Biochemist: The target is a tetracyclin repressor-like C-terminal domain-containing protein from Pseudomonadota: MNTGNTDMFEQAYLEQWLKTTRHYLFADRENLVDATETALLESKLESHGAQDRCISRARGSLLRLLKRTAMQDQNPLHELERAFYFQISFIARHPDIPKRLLGWLSQGGDGRIRRRIQVVIDNYESRLCRIIDQAKHQGLIRAEIEPHTAASFFVGIIQSLALRMNADLRQRERLLREAVEVFALYRAGVVSPSK

The starting minibinder is: MKEKLEKLFDEALKVLDEAKLKIVGAKSPEEFKEALESFKKVRDDIDETTREADELIRKHDVSPALRLRFYEFLVIVEEFYFLADELERRA

Here is the predicted structure of the unmutated complex.
Amino acid sequence: MNTGNTDMFEQAYLEQWLKTTRHYLFADRENLVDATETALLESKLESHGAQDRCISRARGSLLRLLKRTAMQDQNPLHELERAFYFQISFIARHPDIPKRLLGWLSQGGDGRIRRRIQVVIDNYESRLCRIIDQAKHQGLIRAEIEPHTAASFFVGIIQSLALRMNADLRQRERLLREAVEVFALYRAGVVSPSK
Amino acid sequence: MKEKLEKLFDEALKVLDEAKLKIVGAKSPEEFKEALESFKKVRDDIDETTREADELIRKHDVSPALRLRFYEFLVIVEEFYFLADELERRA
């Protein structure tokens, strides 16, 4: 029958599938990350494929985060808190992703990659602006707070924590505890006073 | 309350790990499709657990440390959901 050529095609498909599955499912396992895999990932940093995958993973994470924060209740301060905690927890697990994105954004070079990253950041900030606007309309956040400024500051805090976590992975637990205090300060700076 | 939430997380992560192993262990396109279809049922169960945990956390004003453990759990779940969606697209 014609199974011989189909078997070879199916074996090539299975080998590619196993490589992809191993890369995505076990990337953060210490026993699966070795010098060869690290060198392969580094060699692909200049590849549009590797950069596009990193951007897509970051965008996918942000979109899923926003979906979960919006679906639980209608208090926009709770939404903002969920967004902060989810984002910090993601960064603690993958501190290299936001560092790579910021590095690619700050380098002159491939305008397509830079534009893609900027779209992801702009979309995230726009969603934060809407949450902050909702909180202002409900009287939860002070009326004089400019939403784009508050959203930009939120993102700046996240970026700062991301760089610090990537600089010393041994400090990850401390930085997570610190992030709780950092968000409390941010919240105190924007929340309306008790009546 | 801590014990109840940690049990919810541990049980969900065990089920998720079993689903990971089925997908990785698939030896044919047919087995791969079956593993992904099985995962859809697992996904529904984990989403229910996530909703239950979120309600408990909001209702009981749990510690910041326990709240962070919930968000770490959510990141693990969403990473796998992203991978599963990507693998399904490529199949």

Where do they meet?

Structural biologist: Mainly along the binder's third helix. It lies against a helical target surface that mixes hydrophobic residues, including Y85, F86 and F90, with arginines such as R57, R64, R82 and R93. All structures and binding effects here are computed estimates that await experimental testing.

Biochemist: What does L68K do to the binder?

Structural biologist: It is predicted to weaken binding severely. The leucine nestles against target Y85, L176 and V180, whereas the mutant has no reliable placement. Burying a charge in that greasy patch is probably costly.

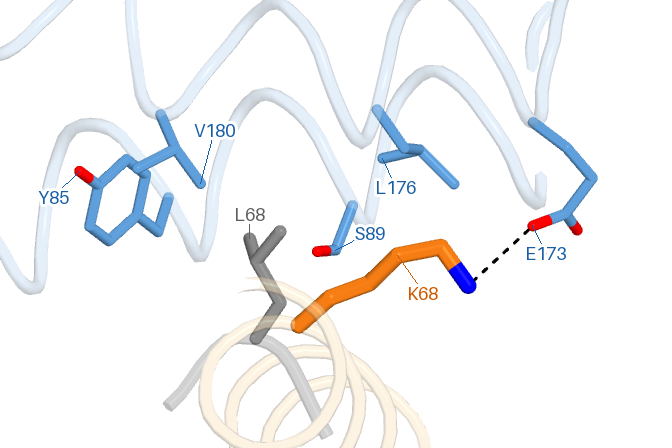
L68K near target Y85, L176 and V180, with the old side chain gray, the new one orange and target residues blue. Dashes in these pictures mark polar contacts in a single prediction; some don't hold up in repeat predictions, and the text doesn't count them.

Biochemist: And Y71I?

Structural biologist: That is predicted to be very damaging. The tyrosine rests on target R82, Y85 and F86, and with isoleucine the model finds no convincing pose. A short, branched side chain probably cannot cover the same surface.

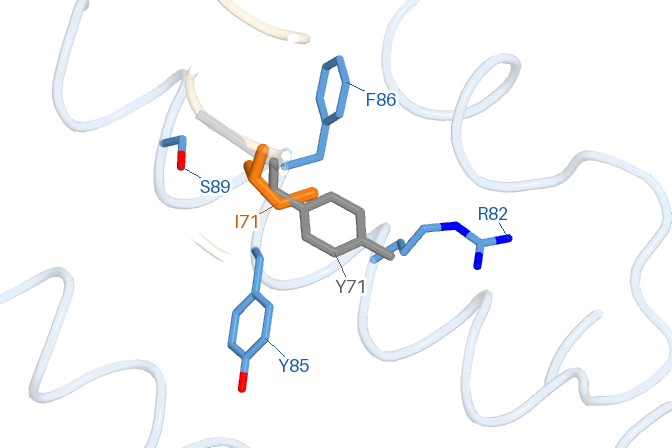
Y71I beside target R82, Y85 and F86.

Biochemist: What about Y71K?

Structural biologist: Predicted binding falls sharply here too, again without a dependable pose. Lysine has reach, but puts positive charge near target R82. Both replacements remove the aromatic ring, suggesting that its broad face matters.

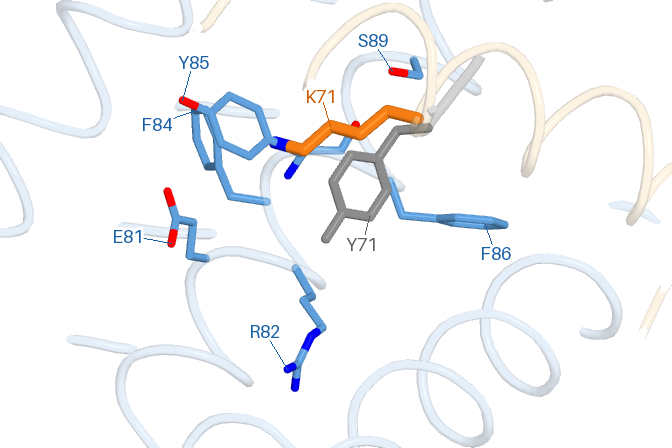
Y71K laid onto the earlier pose, near target R82, Y85 and F86.

Biochemist: How does V24W fare, in the first helix?

Structural biologist: It is predicted to be tolerated. Valine only grazes target W17 and L18, while tryptophan settles against L18. The extra bulk brings no evident benefit, so the starting design remains the incumbent, our best so far.

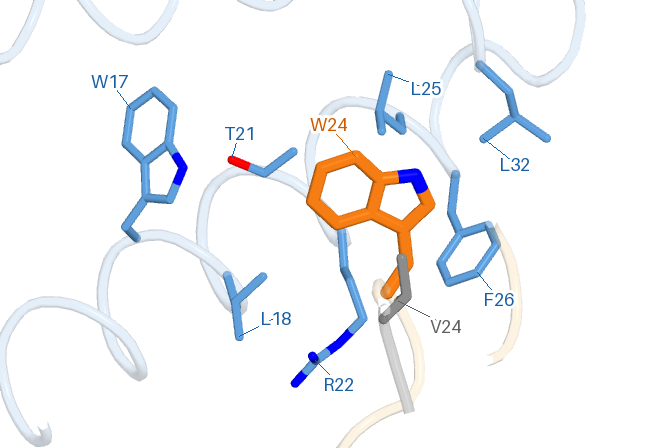
V24W near target W17 and L18.

Biochemist: Suppose we combine D17K and R67K.

Structural biologist: The pair is predicted to boost binding and is carried forward. Position 17 has no steady contact before or after. K67 keeps the arginine's packing on target Y85 and adds a salt bridge to target E81. Binder R58 also pairs with E81, although binder L74 and E78 lose hold of target R68. The new bridges may help, but neither mutation can be credited separately.

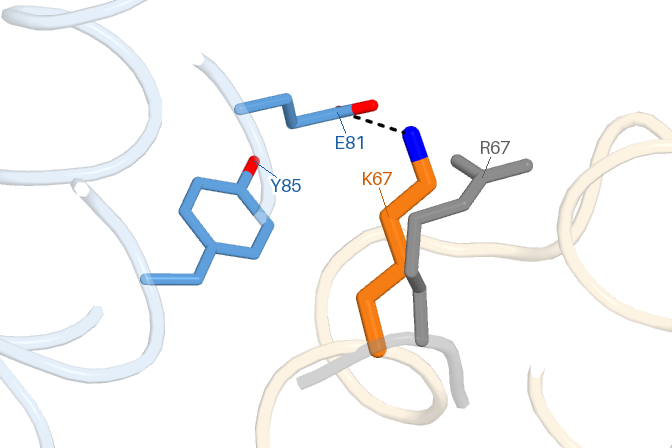
R67K beside target E81 and Y85.

Biochemist: What happens with E72D?

Structural biologist: This mutant is predicted to strengthen binding and becomes the incumbent. Glutamate hardly reaches target S89, whereas aspartate forms a salt bridge with target R93, which binder E79 gives up. Binder L68 also gains contact with target I88. The shorter acid may position its charge better.

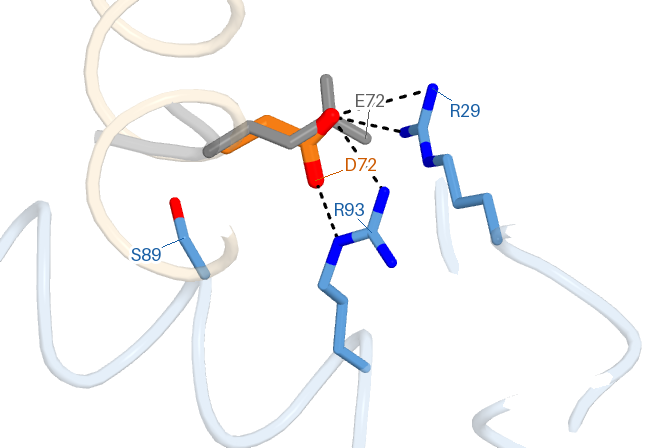
E72D near target S89 and R93.

Biochemist: And P64G, on the third helix?

Structural biologist: Predicted binding is essentially unchanged, so proline stays. It sits against target V180, while glycine merely brushes V180 and Y85 in a shifted pose. That packing appears dispensable.

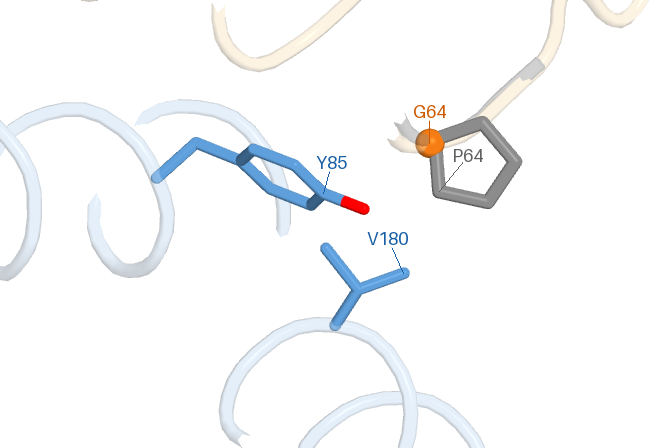
P64G near target Y85 and V180.

Biochemist: What about F82L with L83Y?

Structural biologist: They are predicted to be tolerated, but are not kept. The pose moves, and L82 trades phenylalanine's packing on target R57 for glancing contact with G60 and R64. Y83 loses leucine's contacts with target T21, Y24 and L25. The contacts do not explain why this costs so little.

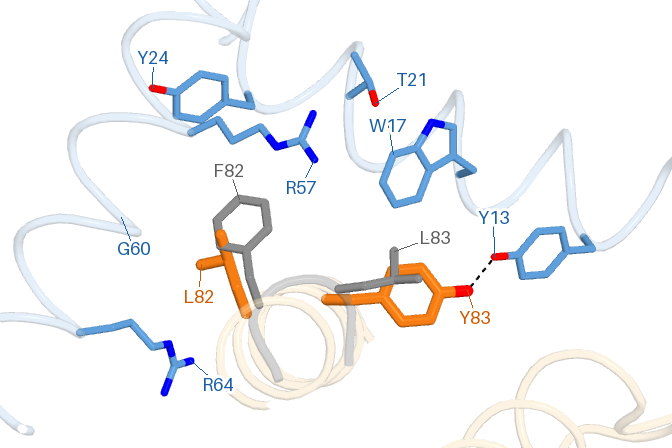
F82L and L83Y near target T21, Y24, R57, G60 and R64.

Biochemist: How about K20H with F82Y?

Structural biologist: This combination is predicted to be advantageous and becomes the incumbent. As the pose shifts, H20 loses lysine's contact with target L25, while Y82 retains target R57 and also reaches R64. A ring with a polar tip plausibly suits those arginines, though the histidine could contribute too.

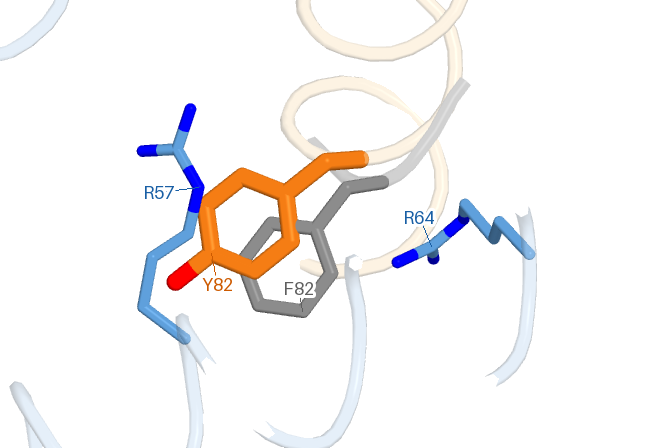
F82Y near target R57 and R64, with the old binder laid onto the new pose.

Biochemist: What do E86I and L87M do together?

Structural biologist: They are predicted to leave binding much as it is. Neither original residue holds a steady contact in the incumbent. I86 skims target L14 and M87 leans on target W17, but this peripheral packing seems to add little, and neither is retained.

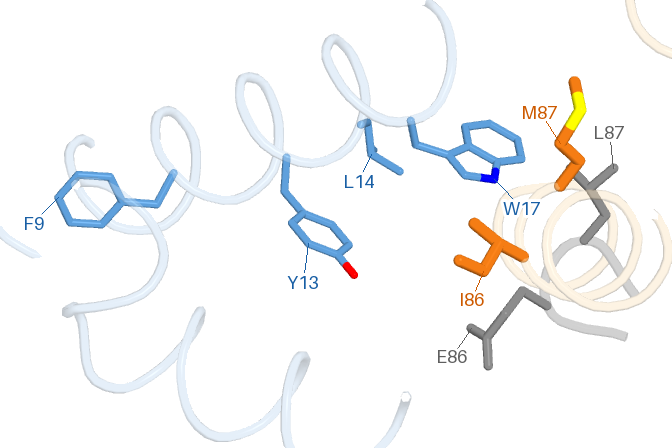
E86I and L87M near target L14 and W17.

Biochemist: And V75W with E79D?

Structural biologist: Together they are predicted to diminish binding greatly. Valine fits against target F86, S89, F90 and R93. Tryptophan extends to target S61, L62 and L65, exchanging packing on F86 for a hydrogen bond to its backbone. D79 swaps a hydrogen bond with target H94 for a bridge to R93. The pose shifts and binder E78 leaves target F86. Crowding by tryptophan is plausible, but this pair cannot establish it.

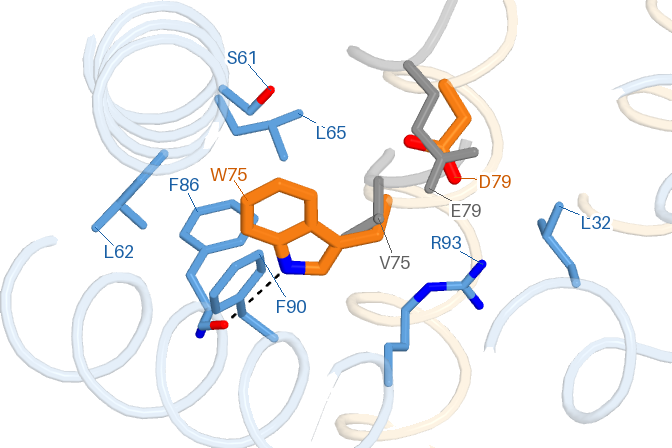
V75W and E79D among target S61, L62, L65, F86, F90 and R93.

Biochemist: What is the effect of A26Y with D85P?

Structural biologist: The mutant is predicted to weaken binding. Loop position 26 makes no lasting contact either way. P85 loses aspartate's salt bridge to target R64, the pose moves, and binder L68 slips off target L176. Proline may also distort the helix, although the two mutations' effects are not separated.

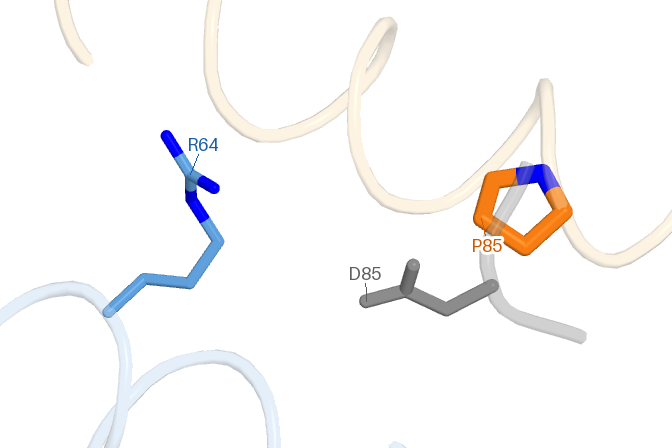
D85P beside target R64.

Biochemist: And P29K, in the second helix?

Structural biologist: It is predicted to be neutral and is not adopted. Neither residue engages the target steadily, which probably explains the indifference. The pose does shift, taking binder D54 from target Q72 to M71.

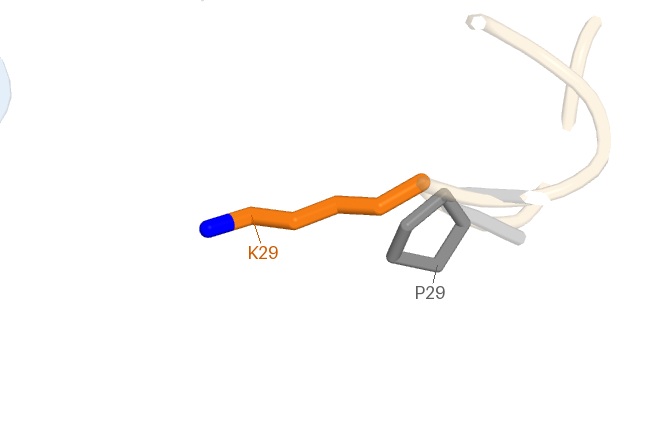
P29K with the old binder laid onto the new pose and no target residue close enough to draw.

Biochemist: What about R58Y?

Structural biologist: Tyrosine is predicted to boost binding, giving a new incumbent. The arginine contacts target H78 and bridges to E81, but lies near the like charge of target R82. Tyrosine packs against all three, probably relieving that repulsion. Meanwhile, binder E78 gains target R57 and S61, and both it and binder D47 lose their bridges to target R68.

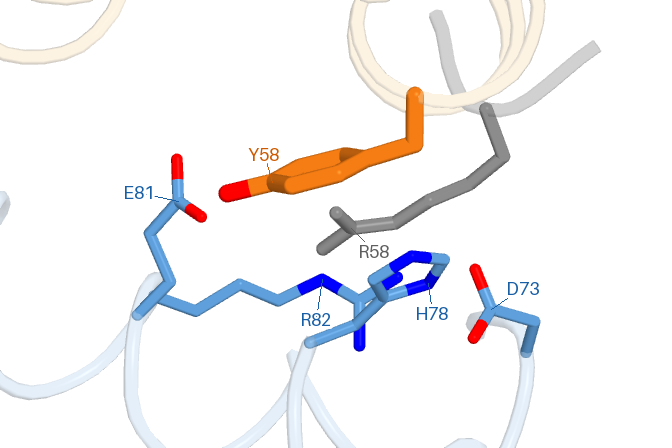
R58Y against target H78, E81 and R82.

Biochemist: How does E79D behave alone?

Structural biologist: It is predicted to be tolerated, with no gain, so glutamate stays. Both acids bridge to target R57, and aspartate adds a hydrogen bond to target H94 in a shifted pose. This points toward V75W as the source of the earlier penalty, although the incumbent has changed since.

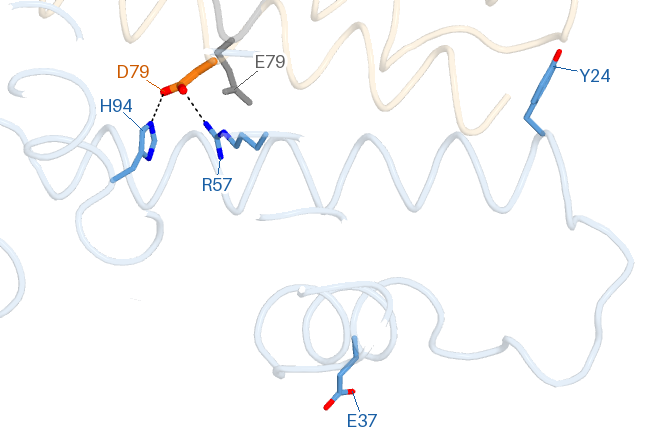
E79D near target R57 and H94.

Biochemist: And L74V with L83V?

Structural biologist: These are predicted to diminish binding. V74 still meets target R68 and F86, while V83 keeps target W17 but loses T21. As the pose shifts, binder V75 loses target R93, binder E78 loses target R57 and S61, and binder R43 approaches the like-charged target R64. The shorter side chains may seat the helix less well, though either mutation could be responsible.

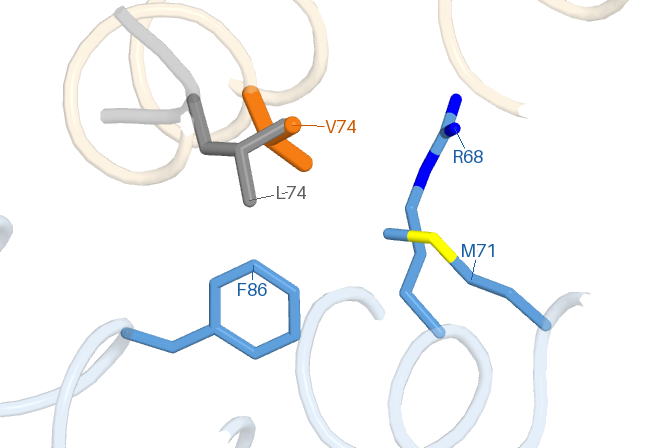
L74V near target R68, M71 and F86.

Biochemist: Which design comes out best overall?

Structural biologist: The one carrying D17K, K20H, R58Y, R67K, E72D and F82Y. It is predicted to bind far better than the start, with a confidently modelled interface in which K17 now hydrogen-bonds to the backbone of target L25. Its sequence is: MKEKLEKLFDEALKVLKEAHLKIVGAKSPEEFKEALESFKKVRDDIDETTREADELIYKHDVSPALKLRFYDFLVIVEEFYYLADELERRA

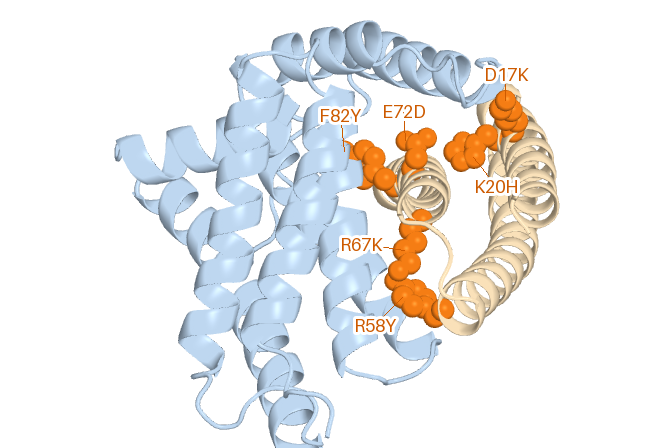
The final complex, with the target pale blue, the binder pale orange and side chains that differ from the start as orange spheres.

Biochemist: So what does this target want from a binder?

Structural biologist: The predictions favor a well-fitted hydrophobic core on the third helix: leucine at 68 against target Y85, L176 and V180, tyrosine at 71 against target R82, Y85 and F86, and probably compact valine at 75 and leucines at 74 and 83.

Around that core, they favor acids facing the target's arginines, with binder D72 meeting R93, E78 and E79 meeting R57, and E78 and D85 meeting R64. Tyrosine at 58 suits the mixed charges of target E81 and R82. Binder K67 and Y82 also fit, though each arrives with a partner mutation.

They argue against lysine in the core, losing the ring at 71 and, less certainly, bulk at 75 or proline at 85. Extra hydrophobic contact at 24, 86 or 87 offers little predicted gain.